The target is the small ribosomal subunit protein uS19 from Candidatus Micrarchaeota. The site of interest is a mostly helical surface where hydrophobic side chains lie among charged ones.

Target sequence: MITVKKDVWKGYTEEQLKEMPLDQFLKLVNARERRAIKRALEETNMEYRMLIDKVRKMKKSGKVKPIKTHCREAVIIPEWLGLRFLVHNGKEWKPVDITLQRLGRRLGEFSFPVKFIKHSGPGVGATRGSKFVPLK

The binder is an antibody Fv, which starts as: VH: EVQLVESGGGLVQPGRSLRLSCAASGFYFFAHDMNWVRQAPGKGLEWVSGINYNGRTKSYADSVQGRFTISRDNGKNSLYLQMNSLRAEDTALYFCAKGPDFLSDRYDLTVWGQGTMVTVSS VL: QSELTQPRSVSGSPGQSVTISCTGSSSNIGAGTNIHWYQQHPGKAPKLLISGNDKRSSGVPDRFSGSKSGNTASLTISGLQAEDEADYYCQSYDDSLGVYVFGTGTDVTVL

Co-folded model of the target and the binder:
């Protein structure tokens, strides 16, 4: 049984995360995600940097809309909590809602690539020949 | 523990140059704006210059504009102040101060070094 | 050129309360502006006391409190103690100019 009834991330509530210093957040993510954030801030990953700026500009405007992005490697940061992203999976835009449990993870984790052939006929899971092999 | 250690101060003649350094440790330097603040003997605090976390935005007090250049090396966790065309009124204790991180909009100066003394006198 | 004005000095006896004002223009200290307070003992570096108008920094005693109303911020030291004798500075940030603005400083004397 999962006993976490309050929405928390690593023991912190949303209110605590909104006030959390960046140094504390950086300690809570693993080294790979820390380096990704560093590359955005240093502008050696411009796609991720531009996404951060795009979200900030939108929030300043006061008009909250879903944010389209191809930046699947973007690390989800606390200032994105409660926003909706449309993350491209190679074919279409998939909605990704930013929840506490998704902090420190990558946007692309929640937008699965579409690399399968649709099957709707008989033989799903059956061996009627290779032409009826189910998708992924 | 967060630490800021300034160096490079000294006694110089008017018109000469000095380069101040600030070594930072105990925090993710690359994520923070950094500042120089000075205090002339017996006087108040005067902000001198600031630089944002990635070094692309620099700002200067009017009194030093065109003479001082702030820079940073995030690979060495170091902040610098190149002071050219020094004047007697630049005589002060120079502090390195840790500014806001990328997520903050408060613009407080959370940690200060102990300062390095610059004396400009003939 | 903008500045934040503080009284030159205030004094009080141990146990009394003192209040330091910090006044500026609407661009320096108006609505939405954060005011911070620093304590500086002689020969020492400034130390952040109050951030964001009213939030005590880590390790700062409860007797220090901050507030802001209109174009005036205030630092109050309740239950004044000998170690509170120091200089105190307020500070804001002018976003339009990209500069930090310090107050003129207040010398607090404990009688």
């Amino acid at each position: 049984m999962i006993t976490v009834k309050k929405d928390v991330w690593k023991g912190y509530t949303e209110e605590q995360l909104k006030e959390m210093p960046l140094d504390q957040f950086l300690k809570l993510v693993n080294a790979r995600e820390r380096r990704a954030i560093k590359r955005a801030l240093e502008e050696t990953n411009m796609e991720y940097r531009m996404l951060i700026d795009k979200v900030r500009k939108m929030k300043k405007s006061g008009k909250v809309k879903p944010i389209k992005t191809h930046c699947r490697e973007a690390v989800i940061i606390p200032e994105w909590l409660g926003l909706r992203f449309l993350v491209h999976n190679g074919k279409e835009w998939k909605p990704v809602d930013i929840t506490l449990q998704r902090l420190g993870r990558r946007l692309g984790e929640f937008s699965f690539p579409v690399k399968f052939i649709k099957h709707s006929g008989p033989g799903v899971g059956a061996t009627r020949g290779s032409k009826f092999v189910p998708l992924k | 523990e967060v630490q800021l250690v300034e160096s490079g101060g000294g006694l110089v003649q008017p018109g000469r140059s000095l380069r101040l350094s600030c070594a930072a440790s105990g925090f993710y330097f690359f994520a923070h704006d950094m500042n120089w603040v000075r205090q002339a003997p017996g006087k108040g605090l005067e902000w001198v210059s600031g630089i944002n976390y990635n070094g692309r935005t620099k700002s200067y007090a009017d009194s030093v504009q065109g003479r001082f250049t702030i820079s940073r090396d995030n690979g060495k966790n170091s902040l610098y102040l190149q002071m050219n065309s020094l004047r007697a009124e630049d005589t002060a204790l120079y502090f390195c101060a840790k500014g806001p991180d990328f997520l903050s909009d408060r613009y407080d100066l959370t940690v200060w070094g102990q300062g390095t003394m610059v004396t400009v006198s003939s | 050129q903008s500045e934040l004005t503080q009284p030159r000095s205030v004094s009080g006896s141990p146990g009394q309360s003192v209040t330091i004002s910090c006044t500026g223009s609407s661009s320096n200290i108006g609505a939405g502006t954060n005011i911070h307070w620093y304590q500086q003992h002689p020969g020492k570096a400034p130390k952040l006391l109050i951030s964001g108008n009213d939030k005590r920094s880590s390790g700062v005693p409860d007797r220090f409190s901050g507030s802001k109303s209109g174009n005036t911020a205030s630092l109050t030291i309740s239950g004044l103690q000998a170690e509170d004798e120091a200089d105190y500075y307020c500070q804001s940030y002018d976003d339009s100019l990209g500069v930090y603005v310090f107050g003129t400083g207040t010398d607090v004397t404990v009688l």

Residues are numbered sequentially along each chain, not by an antibody scheme. Nothing here is measured: structures and outcomes alike are computed predictions.

The starting interface comes from VH rather than VL. CDR-H1 lies along the target between L22 and L41, CDR-H2 meets target L41, E43 and R49, and CDR-H3 reaches target L22, L41, R49, I52 and R56. Each change is made to the best design so far, called the working design, and is compared with it.

## Design 1: VH L103D

When VH L103D is introduced, the predicted complex is weaker. The original leucine, in CDR-H3, rests against target L22, whereas the aspartate variant cannot be placed reliably on the target. A short, charged side chain is probably a poor substitute beside a hydrophobic partner. Leucine stays.

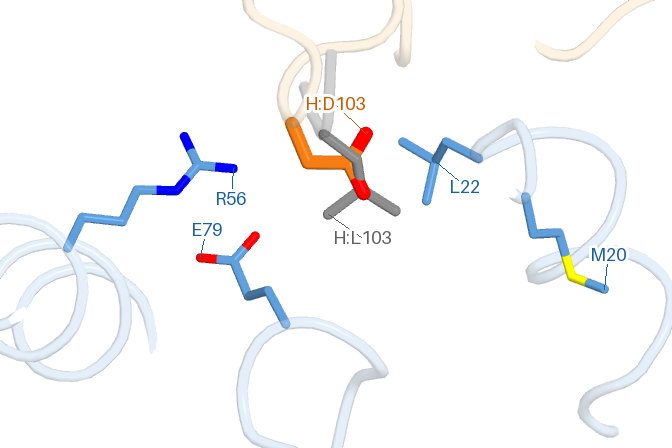
VH L103D laid onto the earlier pose, with the old side chain gray, the new one orange, and target M20, L22, R56 and E79 blue. Throughout, dashed lines are the polar contacts of just the one model drawn; the text goes by what most predictions agree on, which may be fewer bonds.

## Design 2: VH R106N

The binder with VH R106N is expected to bind about as avidly as the working design. This CDR-H3 arginine only grazes target E19, and asparagine makes no consistent contact. Although the original charges are complementary, so marginal a pairing seems to contribute little. The change is not carried forward.

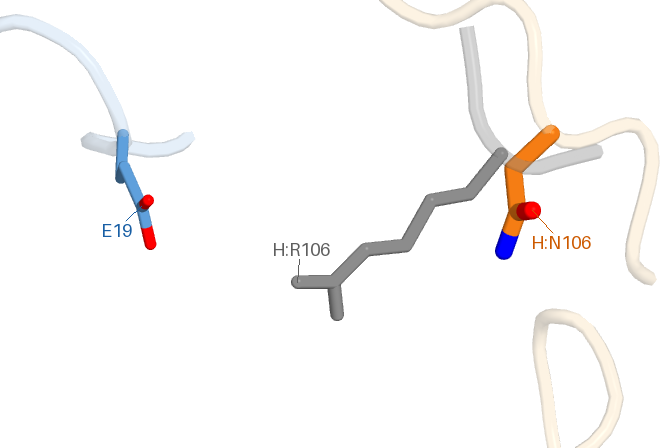
VH R106N, shown with target E19.

## Design 3: VH F102W

Predicted engagement of the target wanes with VH F102W. The CDR-H3 phenylalanine sits among target L41, R49, I52 and R56, and its backbone hydrogen-bonds to target R56. With tryptophan, no dependable binding arrangement emerges. The side chain is still aromatic, so its larger size or different shape is the likely problem. Phenylalanine is retained.

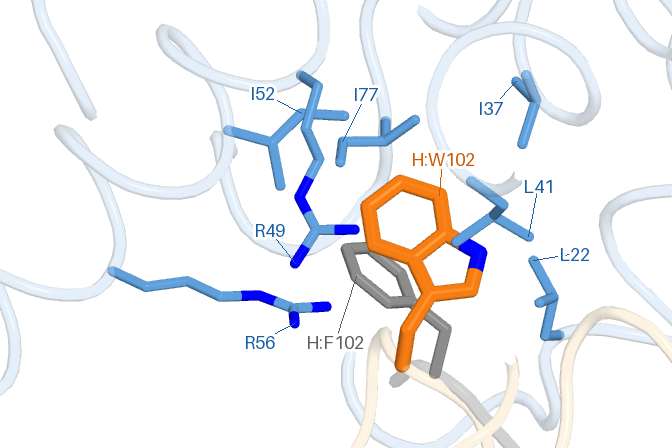
VH F102W, shown with target L22, L41, R49, I52 and R56.

## Design 4: VH D101E

With VH D101E in place, the target is predicted to be engaged less well than by the working design. The aspartate, also in CDR-H3, lies against target L22 and hydrogen-bonds to its backbone. The glutamate variant's position on the target is uncertain. Glutamate keeps the charge but adds a methylene group, which suggests that length matters here. The starting sequence remains the working design.

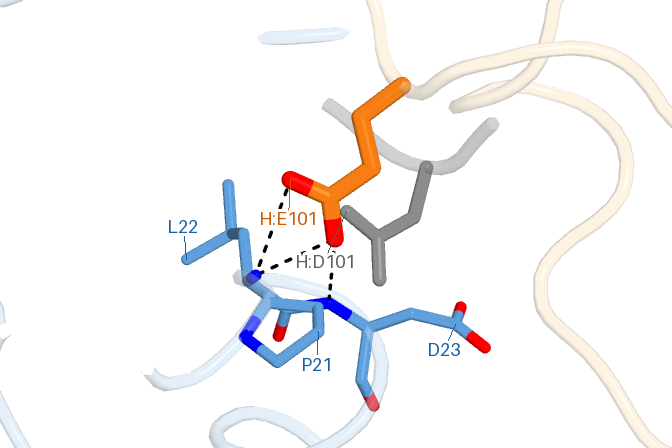
VH D101E, shown with target P21, L22 and D23.

## Design 5: VH Y53F

Benchmarked against the working design, VH Y53F ranks far higher for predicted binding. The CDR-H2 tyrosine touches target L41 and hydrogen-bonds to target R49. Phenylalanine, lacking the hydroxyl, gives up that bond and settles against target L41 and T44.

The effects spread across the interface. VH R56 trades its salt bridge with target E43 for a hydrogen bond to the backbone of target E42. VH N54 loses its bond to target E43, and VH A31 eases away from target L22. Meanwhile, VH F102 gains contact with target Y48, and the VH L103 backbone bonds to target R56.

One reading is that removing the hydroxyl lets the loops seat better on the hydrophobic surface, outweighing the lost polar contacts. A hydrogen bond is not always worth preserving. VH Y53F enters the working design.

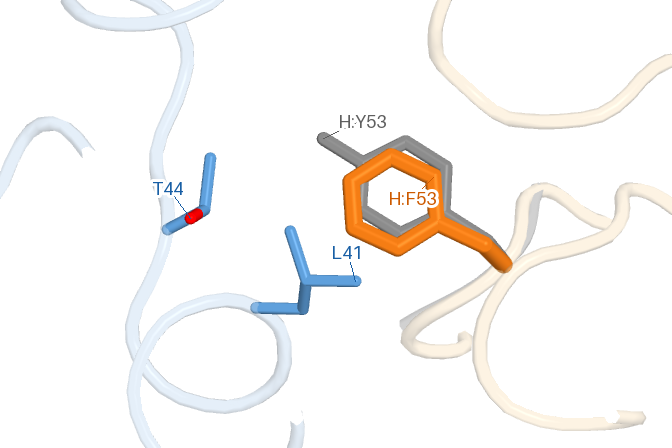
VH Y53F, with the old binder laid onto the new pose beside target L41 and T44.

## Design 6: VH F102Y

Following VH F102Y, predicted affinity falls sharply relative to the working design. The phenylalanine now nestles among target L22, L41, Y48 and I52, with its backbone bonded to target R49. Tyrosine instead lies against target L41 and R49, hydrogen-bonds to target R49 and D53, and bonds through its backbone to target R56.

Much of the previous rearrangement reverses. VH N54 and VH R56 recover their polar links to target E43, while the contacts of VH F53 with target T44, VH R56 with target E42, and VH L103 with target R56 disappear. The hydroxyl apparently draws the ring toward polar partners at the expense of hydrophobic burial. The change is dropped.

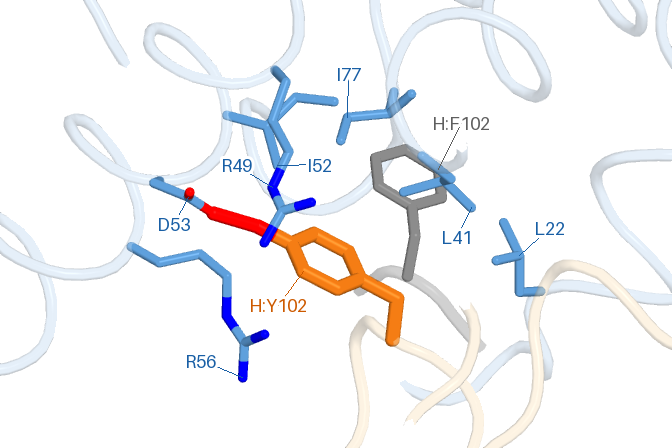
VH F102Y, shown with target L22, L41, R49, I52, D53 and R56.

## Design 7: VH F30Y

When VH F30Y is introduced, the modelled complex is much weaker. In CDR-H1, the phenylalanine presses against target L26, K38 and L41, while the tyrosine variant has no well-defined placement. A hydroxyl is costly to strip of water unless it finds a suitable partner, and that may be the penalty here. Phenylalanine stays.

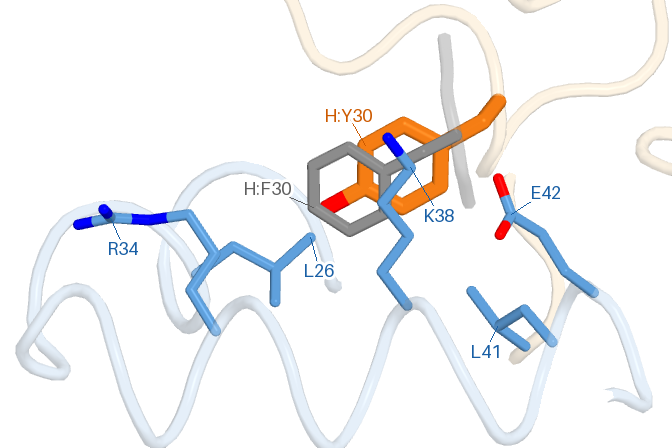
VH F30Y, shown with target L26, R34, K38, L41 and E42.

## Design 8: VH D101E

The binder with VH D101E, this time alongside VH F53, is expected to bind far less avidly than the working design. Aspartate still touches target L22, though without the earlier hydrogen bond, and glutamate again leaves the complex unresolved. Loss of that bond therefore cannot be the whole explanation; a poor fit for the longer side chain would account for both results. Aspartate is kept.

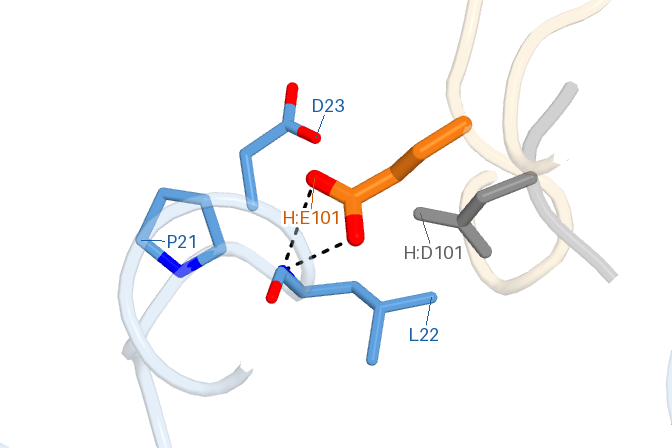
VH D101E beside target P21, L22 and D23.

## Design 9: VH F30M

Computed engagement of the target drops steeply with VH F30M. The change removes the ring that meets target L26, K38 and L41, and no trustworthy arrangement replaces it. Methionine is hydrophobic but slender and flexible, so this patch may need the broad, rigid face of phenylalanine. The working design is unchanged.

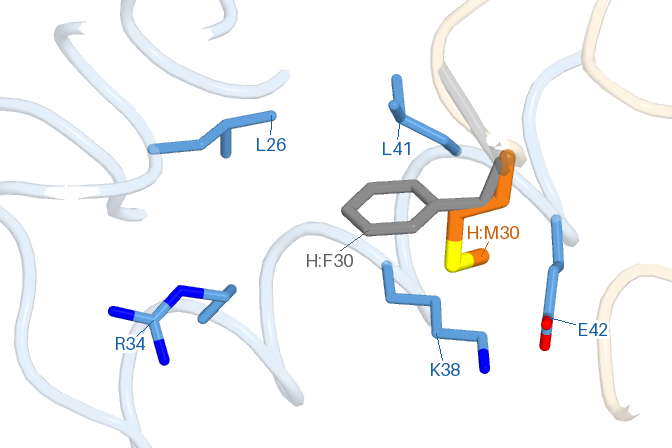
VH F30M laid onto the earlier pose, with target L26, R34, K38, L41 and E42.

## Design 10: VH F30D

With VH F30D in place, predicted binding is far worse than for the working design. The variant cannot be positioned with confidence. Aspartate might in principle pair with target K38, but it offers little to target L26 and L41, which the ring also covers. Taken together, the substitutions here point to a preference for a nonpolar aromatic ring, and VH F30 remains.

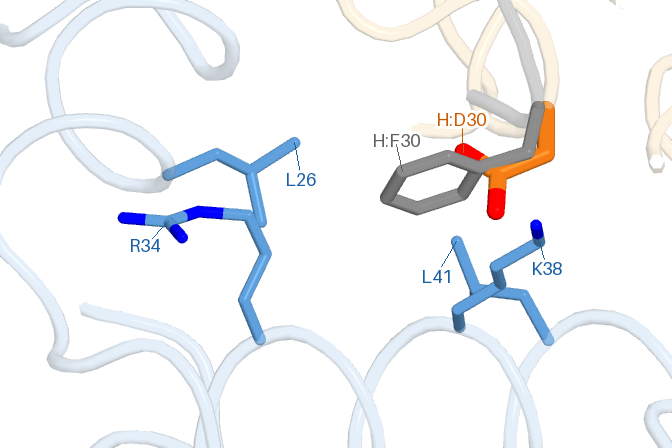
VH F30D laid onto the earlier pose, with target L26, R34, K38 and L41.

## Design 11: VH F102D

Set against the working design, VH F102D ranks far lower for predicted binding. A carboxylate replaces the ring surrounded by target L22, L41, Y48 and I52, and no clear binding mode results. Any attraction to nearby target R49 presumably fails to repay the lost hydrophobic contact. The change is discarded.

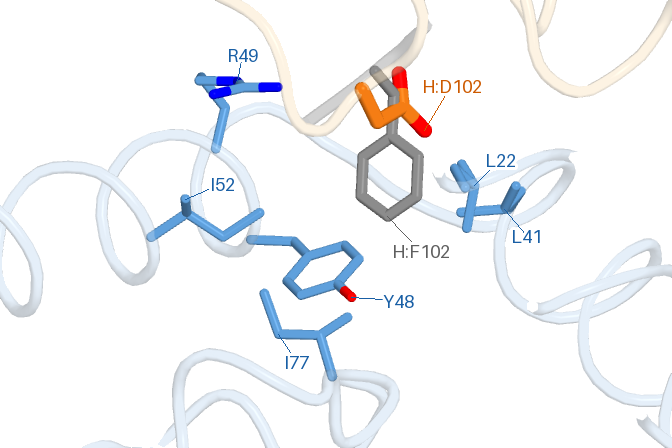
VH F102D laid onto the earlier pose, with target L22, L41, Y48, R49 and I52.

## Design 12: VH N54Y

Modelled affinity decreases greatly following VH N54Y. The CDR-H2 asparagine hydrogen-bonds to the backbone of target L41 and T44, where a helix gives way to a loop. How the tyrosine variant sits is unclear, but its bulky ring probably cannot reproduce the close bonding of a small amide. Asparagine is retained.

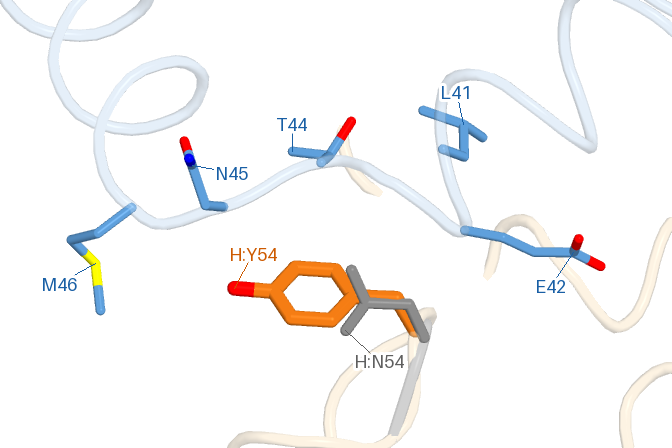
VH N54Y laid onto the earlier pose, with target L41, E42, T44, N45 and M46.

## Design 13: VH Y28T

When VH Y28T is introduced, the predicted complex is far weaker. This CDR-H1 tyrosine stretches across target D23, L26, K27 and R34 and hydrogen-bonds to the last of these. The threonine variant finds no convincing position. Threonine also has a hydroxyl, but likely lacks the reach and surface area to do the same job. Tyrosine stays.

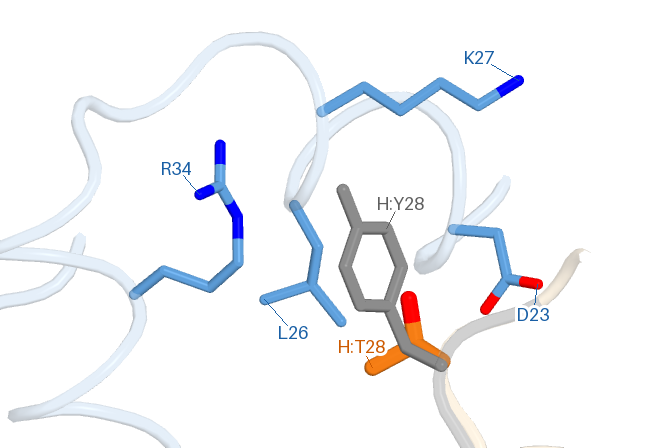
VH Y28T laid onto the earlier pose, with target D23, L26, K27 and R34.

## Design 14: VH R56N

The binder with VH R56N is predicted to hold the target much less tightly than the working design. The CDR-H2 arginine lies along target E43 and bonds to the backbone of target E42; with asparagine, the interface is poorly defined. Shorter reach and the loss of positive charge beside an acidic stretch could both contribute. Arginine is kept.

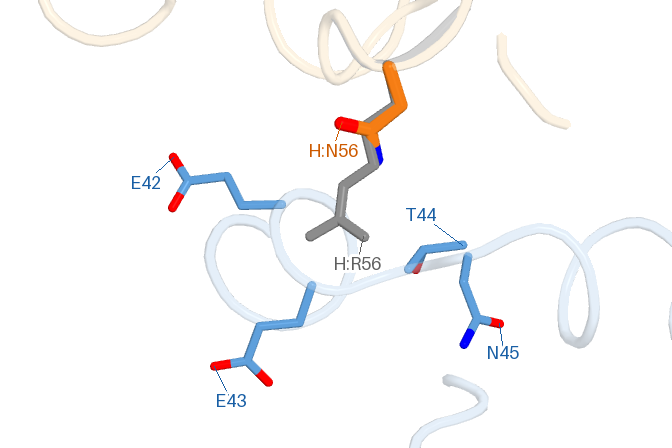
VH R56N laid onto the earlier pose, with target E42, E43, T44 and N45.

## Design 15: VH A31V

Predicted engagement of the target strengthens with VH A31V. The CDR-H1 alanine only brushes target L22, L26 and L41, whereas valine makes firm contact with target L22 and L26. Its extra methyl groups plausibly fill spare room on this hydrophobic surface. Elsewhere, VH R56 gains a hydrogen bond to the backbone of target T44, the backbone of framework residue VH N74 bonds to target K38, and VH F53 loses contact with target T44. The change is carried forward.

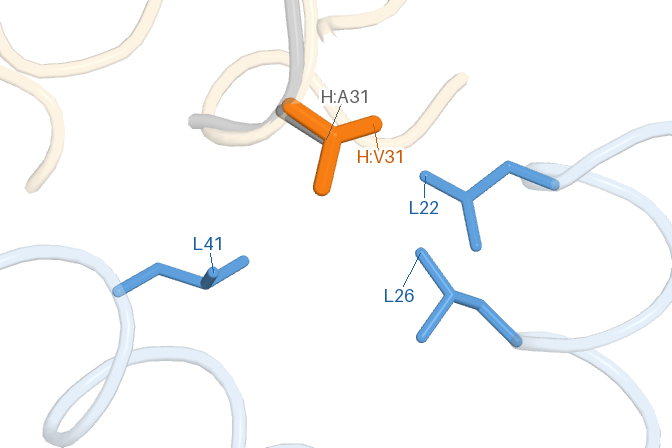
VH A31V, shown with target L22, L26 and L41.

## What the predictions favor

The best design combines VH Y53F and VH A31V with an unchanged VL, and its predicted binding is far better than that of the starting design.

Final sequence: VH: EVQLVESGGGLVQPGRSLRLSCAASGFYFFVHDMNWVRQAPGKGLEWVSGINFNGRTKSYADSVQGRFTISRDNGKNSLYLQMNSLRAEDTALYFCAKGPDFLSDRYDLTVWGQGTMVTVSS VL: QSELTQPRSVSGSPGQSVTISCTGSSSNIGAGTNIHWYQQHPGKAPKLLISGNDKRSSGVPDRFSGSKSGNTASLTISGLQAEDEADYYCQSYDDSLGVYVFGTGTDVTVL

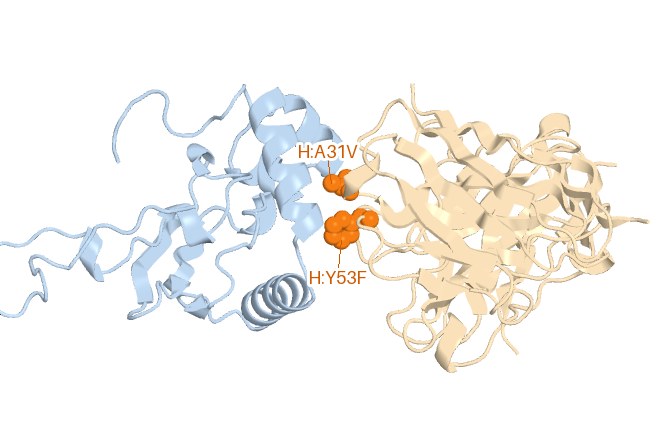
The whole final complex, with the target pale blue, the binder pale orange, and the side chains changed by VH Y53F and VH A31V as orange spheres.

The final interface is confidently modelled, and the predictions favor well-fitted nonpolar side chains at its center. Phenylalanine suits VH 30, against target L26, K38 and L41; VH 53, against target L41; and VH 102, among target L22, L41, Y48 and I52. VH V31 adds cover over target L22 and L26, and VH L103 over target L22 and I77.

Around this center, they favor polar side chains of suitable reach: a broad tyrosine at VH 28, a short aspartate at VH 101, and a compact asparagine at VH 54 and long arginine at VH 56 to bond with the target backbone. VH H32 bonds to target D23, although no change tests its importance.

The predictions disfavor hydroxyls on the central phenylalanine rings, aspartate at VH 30, 102 or 103, and methionine at VH 30. They also disfavor the larger side chains tried at VH 54, 101 and 102 and the shorter ones at VH 28 and 56. On this surface, snug hydrophobic contact appears to be worth more than a hydrogen bond that disturbs it.